The starting design was a 68-residue, three-helix minibinder modelled against the UPF0305 protein MmarC6_0221 from Methanococcus maripaludis. All structures and binding changes described here were computed, not measured.

Target sequence: MKSRNFFSKLKEESYDVGIFDLMNAKVYLEKDLTYLPEDYKKGYLEDFFTFFPEVLREIKNKTEEEIEDFEINEEEIKKVDSRICSMGSIGASRDSYEKLVKTVINYLIFINKRPLHALTTRFPGGKQIIEKNGNYYCPIKNAQSNELSICEFCICKDLNEL

Starting binder: GLLTYEEIVDKIVEEVLRKKRGMLKNKEDVIKVVNEFLEEEYGPEAMVMFNKEVVEKILEIMRKEGLQ

Computed backbone of the complex, before any changes:
Amino acid sequence: MKSRNFFSKLKEESYDVGIFDLMNAKVYLEKDLTYLPEDYKKGYLEDFFTFFPEVLREIKNKTEEEIEDFEINEEEIKKVDSRICSMGSIGASRDSYEKLVKTVINYLIFINKRPLHALTTRFPGGKQIIEKNGNYYCPIKNAQSNELSICEFCICKDLNEL
Amino acid sequence: GLLTYEEIVDKIVEEVLRKKRGMLKNKEDVIKVVNEFLEEEYGPEAMVMFNKEVVEKILEIMRKEGLQ
Repeated sequence: MKSRNFFSKLKEESYDVGIFDLMNAKVYLEKDLTYLPEDYKKGYLEDFFTFFPEVLREIKNKTEEEIEDFEINEEEIKKVDSRICSMGSIGASRDSYEKLVKTVINYLIFINKRPLHALTTRFPGGKQIIEKNGNYYCPIKNAQSNELSICEFCICKDLNEL
Repeated sequence: GLLTYEEIVDKIVEEVLRKKRGMLKNKEDVIKVVNEFLEEEYGPEAMVMFNKEVVEKILEIMRKEGLQ
């Protein structure tokens, strides 16, 4: 699949995600994170309230002509979508959240090729993604290459490789 | 293979109950044990995505067993 065609699809999907969807996803997300340790909860909510909406606005505002046209492996798109579906809980509150996450994650992985977390997001221990020599290094990458995580598809390398 | 969300949750519940049952005394212990298990075995993202459902199912099982 051509990257510009895939971007056009993501852009069309992005118009289905409005401010009401973001507010609904926020309410349901905060309930779903009830058992999460506070330092993880803060980082996750920062990505959701700041980073993902910023990326969504970027998708809505960027034109197909601004996207470099290249071939994307459709099997990798299917793998990412399946992983996101496997990781989501079932419930009426989830449609807005899943819609946002699928659109943003597919854009970051396949189109923009950037980390799945903001560079400002703080992980436990005060760690952050480090950009060095054109590469990104993520503090939680190391043990996350498994079917219970999307990190396998993220452009980041393991922070321990520095 | 491809497991559904519920199948993954059920697998984790079974593993926690098999390996950690003696540590599951109350809700706060269940939360702590599940979070530590998920983070150590599968990483922080798995803890974020699965901890609530795993905790809820373990608490339900403990409630039913306490009725017997």

Helix 3 supplied most of the interface. Its Glu45 hydrogen-bonded to target Gln144, Ser149 and Ile150, its Met47 and Val48 lay against target Leu36, and its Lys52 paired with target Asp32. Helices 2 and 3 together surrounded target Tyr35, while Tyr5 in helix 1 rested on target Ser86 through Gly88. Each mutant was built on and compared with the best design so far, the incumbent.

## Mutant 1: Y5K

Y5K left predicted binding essentially unchanged. The lysine lay along target Met87, Gly88 and Ser89, much as the tyrosine had covered this stretch, and hydrogen-bonded to the Met87 and Gly88 backbone. Hydrogen bonds elsewhere, to target Ser86 and Tyr40, disappeared, perhaps cancelling the gain. The starting design stayed.

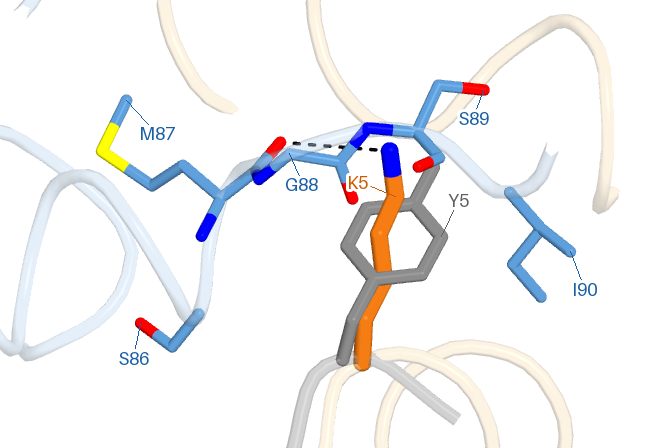
Y5K beside target Ser86 through Ile90, with the old side chain gray, the new one orange and target residues blue. Dashes in these pictures mark polar contacts in a single prediction; some don't hold up in repeat predictions, and the text doesn't count them.

## Mutant 2: L3M+K52Y

L3M+K52Y came out ahead in the prediction and became the incumbent. Binder position 52 gave up its salt bridge, but the new ring spread across target Lys31, Asp32, Thr34 and Tyr35. In the binder's N-terminal loop, Met3 only grazed target Ser86, where leucine had made a backbone hydrogen bond. Broader packing at 52 seems the likelier cause, although the replacements were not separated.

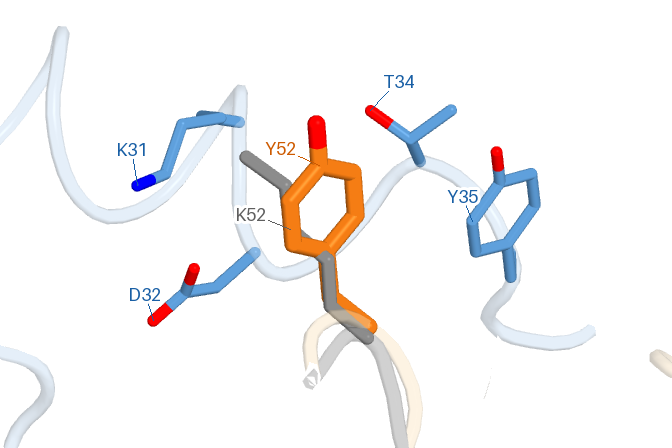
K52Y with target Lys31, Asp32, Thr34 and Tyr35.

## Mutant 3: E14D+Y42R+M49S

With E14D+Y42R+M49S, the modelled interface improved greatly, and all three replacements were carried forward. In helix 2, Tyr42 had leaned on target Ser145 and Leu148. Arginine kept the main-chain hydrogen bond with Ser145, bonded to that backbone through its side chain as well, and formed a salt bridge with target Glu147. A long, positively charged donor suits a loop offering carbonyls and a carboxylate. Binder Ser49 largely withdrew from target Met87, and position 14 had no lasting contact either way. This mutant alone could not apportion the credit.

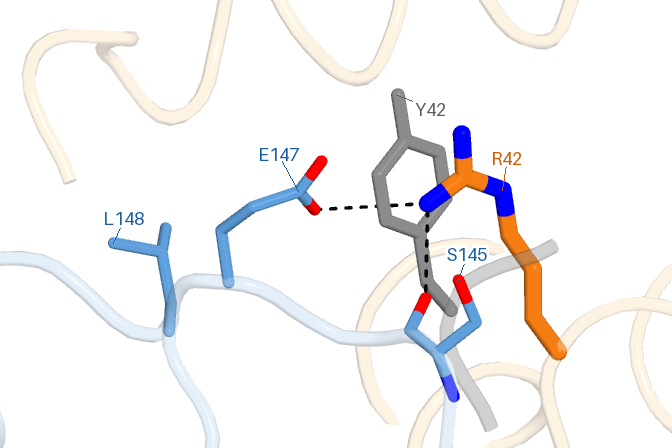
Y42R with target Ser145, Glu147 and Leu148.

## Mutant 4: Y5V+V48A+Y52K

Y5V+V48A+Y52K was predicted to bind far more weakly and was discarded. In the incumbent, Tyr5 covered the target's Met87 loop and Leu148, Val48 met target Tyr40 and Tyr44, and Tyr52 occupied the patch beside target Tyr35. The mutant could not be placed reliably. Removing packing surface at all these sites may explain that, but no single replacement can be blamed.

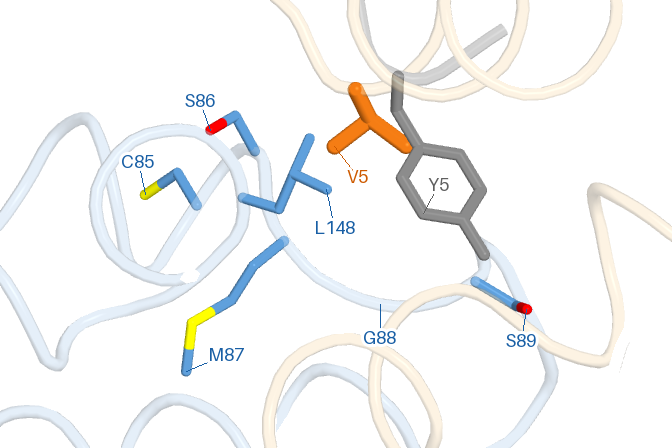
Y5V with target Cys85 through Ser89 and Leu148.

## Mutant 5: Y52L

Y52L came out level in the prediction, so tyrosine stayed. Leucine held on to target Asp32 and Tyr35 while letting go of Lys31 and Thr34, and the binder's N-terminus gained contacts with target Arg83 and Glu147. An aromatic ring at 52 therefore appeared dispensable.

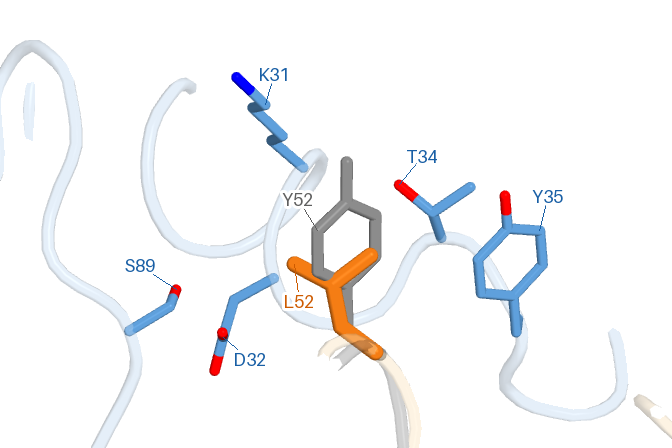
Y52L with target Lys31, Asp32, Thr34 and Tyr35.

## Mutant 6: R42Y

The reversion R42Y was predicted to impair binding severely. Tyrosine kept the main-chain bond with target Ser145 and returned to Leu148, but the side-chain hydrogen bond and the Glu147 salt bridge were gone. Because binder Asp14 and Ser49 remained, this isolated Arg42 as a likely major source of the earlier gain. Arginine was retained.

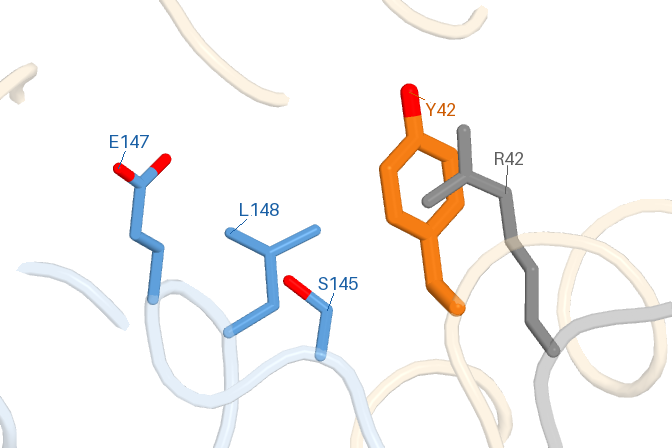
R42Y with target Ser145, Glu147 and Leu148.

## Mutant 7: R42T

R42T fell far behind in the prediction. Threonine is probably too short to reproduce arginine's reach to target Ser145 and Glu147, though the binding position was too uncertain for new contacts to be read.

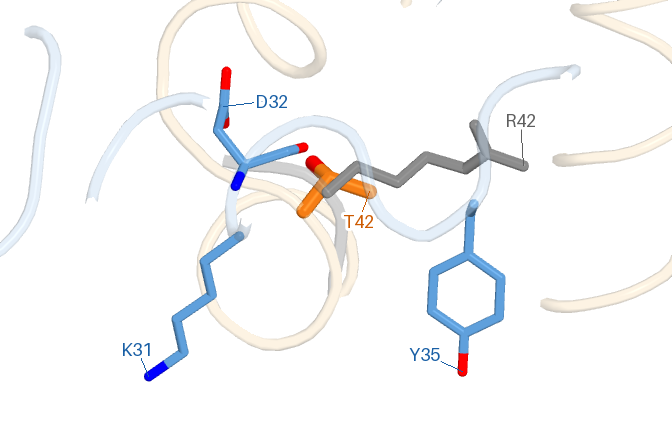
R42T, with the old binder superimposed on the new pose, near target Lys31, Asp32 and Tyr35.

## Mutant 8: E45S

The modelled interface deteriorated sharply with E45S. The helix 3 glutamate had nestled against target Gln144 and Ser149, hydrogen-bonding to Ser149 and the Ile150 backbone. Serine lacks both its length and its carboxylate, and no dependable arrangement emerged, suggesting that Glu45 anchored the binder here.

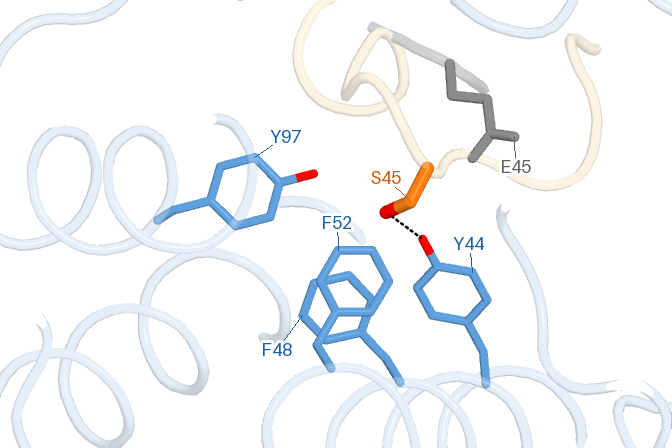
E45S, with the old binder overlaid on the new pose, near target Tyr44, Phe48, Phe52 and Tyr97.

## Mutant 9: G22D+R42Y+Y52F

G22D+R42Y+Y52F was predicted to bind more weakly and was not kept. Binder Phe52 touched the same target residues as tyrosine had, and position 22 stayed clear of the interface. Binder Tyr42 again traded the salt bridge with target Glu147 for packing against Leu148, the most plausible cost given R42Y alone.

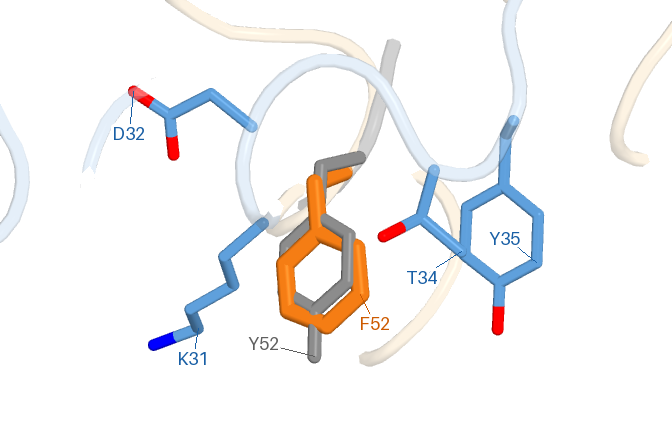
Y52F with target Lys31, Asp32, Thr34 and Tyr35.

## Mutant 10: R42Y+N51S

R42Y+N51S came out behind in the prediction. Binder Tyr42 contacted target Asn146 and Leu148 in place of Ser145 and Glu147, while shortening Asn51 in helix 3 loosened its contact with target Leu36. Losing arginine probably dominated, but the contacts do not explain why the penalty was milder than for R42Y alone.

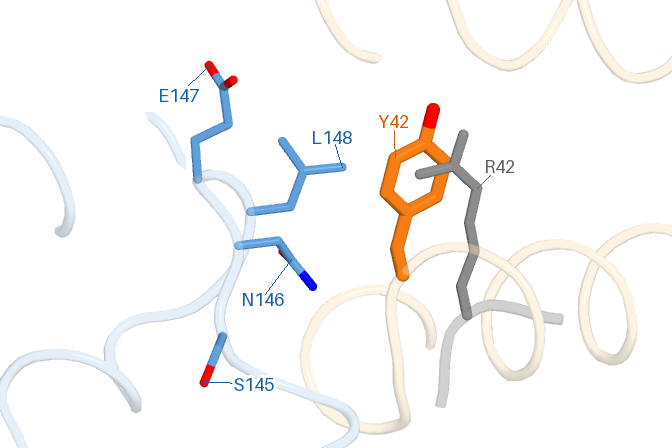
R42Y with target Ser145 through Leu148.

## Mutant 11: R42Y+S49M

For R42Y+S49M, predicted binding was much weaker. Both replacements restored starting residues, and methionine might have regained its packing against target Met87, but the complex had no trustworthy geometry. Binder Met49 apparently could not compensate for losing arginine's hold on target Ser145 and Glu147.

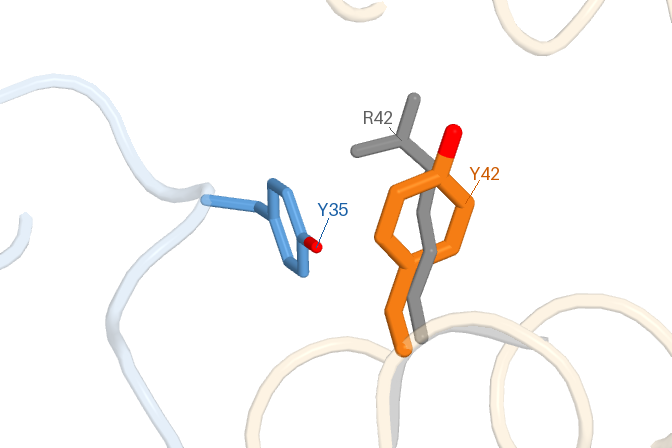
R42Y, with the old binder aligned to the new pose, near target Tyr35.

## Mutant 12: I31E+R42K+E53T

I31E+R42K+E53T was predicted to impair binding greatly. Lysine preserved the charge at binder position 42 but not arginine's forked hydrogen-bonding group. I31E put a carboxylate where helix 2 had packed against target Tyr35, and E53T shortened a helix 3 residue touching target Ser89. With the placement uncertain and three replacements at once, lysine's own effect remained unknown.

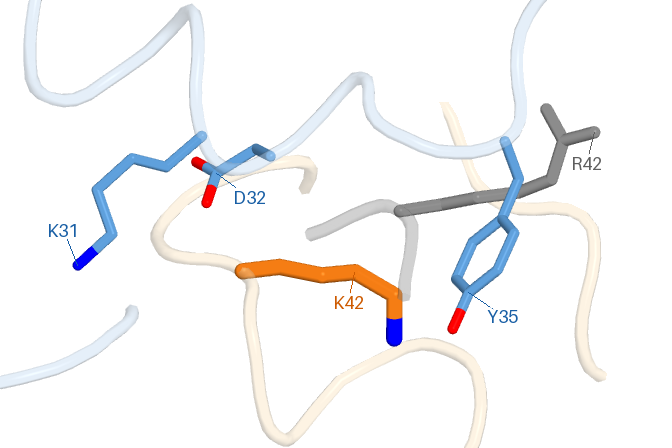
R42K, with the old binder superimposed on the new pose, near target Lys31, Asp32 and Tyr35.

## Mutant 13: R42N

R42N made the modelled interface deteriorate markedly. Asparagine held target Ser145 only through its own main chain and offered no salt bridge to Glu147. The binder's N-terminus picked up contacts with that glutamate, evidently without making up the difference. Polarity alone seemed insufficient at 42.

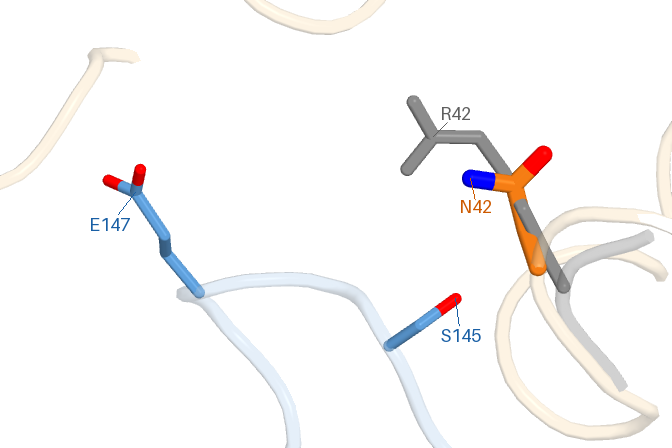
R42N with target Ser145 and Glu147.

## Mutant 14: G22D

G22D by itself was predicted to bind more tightly and became the incumbent. Neither residue at this helix 1 position made a persistent target contact. Elsewhere, binder Ser49 settled against target Met87, while Tyr5 left target Ser89 and Asn51 left target Leu36. These shifts do not explain the gain; an effect on the binder's conformation or charge is possible. In mutant 9, R42Y may have masked the benefit.

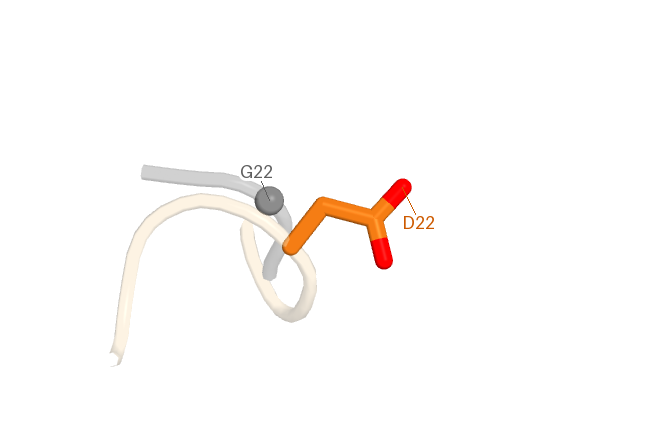
G22D, with no target residue near enough to draw.

## Mutant 15: Y52W

Y52W ended up far behind the incumbent in the prediction. Tryptophan covered target Lys31, Thr34 and Tyr35, as tyrosine did, and added Asp32. Across the interface, however, binder Arg42 lost its hydrogen bonds to target Ser145, and binder Ile8 left target Glu147. The larger ring may have shifted the whole binder at the expense of that loop.

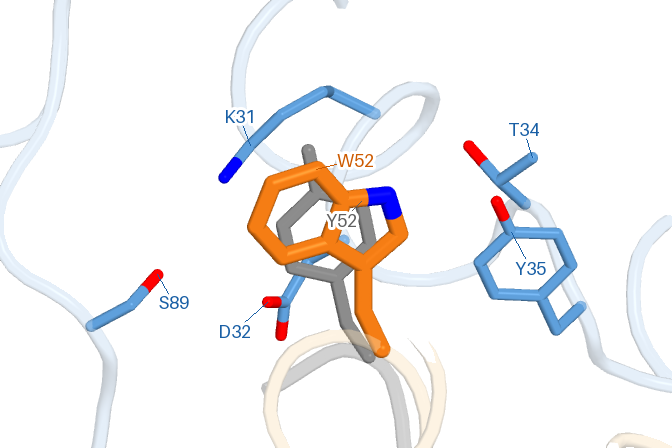
Y52W with target Lys31, Asp32, Thr34, Tyr35 and Ser89.

## The resulting design

The best design was mutant 14, carrying L3M+E14D+G22D+Y42R+M49S+K52Y. It was predicted to bind far more tightly than the start, with a confidently modelled interface.

Final binder: GLMTYEEIVDKIVDEVLRKKRDMLKNKEDVIKVVNEFLEEERGPEAMVSFNYEVVEKILEIMRKEGLQ

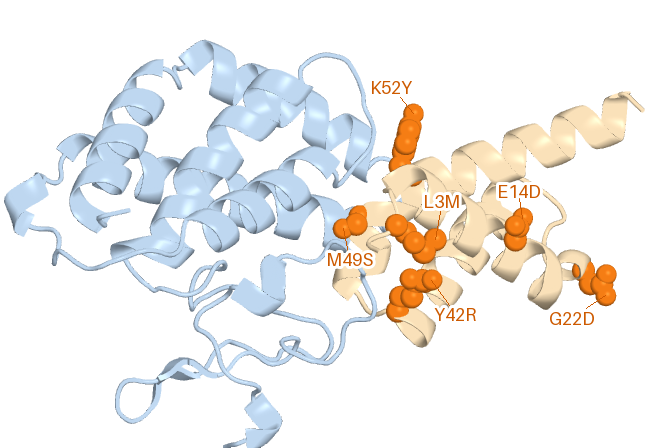
The final complex, with the target pale blue, the binder pale orange and side chains that differ from the start as orange spheres.

Above all, the predictions favored a polar grip on the target's loop from Gln144 to Ser149: arginine at binder position 42 for Ser145 and Glu147, and glutamate at 45 for Gln144 and Ser149. Beside target Tyr35, they favored tyrosine or leucine at binder position 52, and away from the interface, aspartate over glycine at 22.

The modelled interface also rested on binder Lys27, Ile31, Asn35, Val55 and Glu56 around target Tyr35, on hydrophobic Met47 and Val48 against target Leu36 and Tyr40, and on Tyr5 along the target's Met87 loop. Of these, only position 5 was varied alone, and it tolerated lysine. The predictions argued against short or uncharged residues at 42, serine at 45, tryptophan at 52, and trimming several packing residues at once.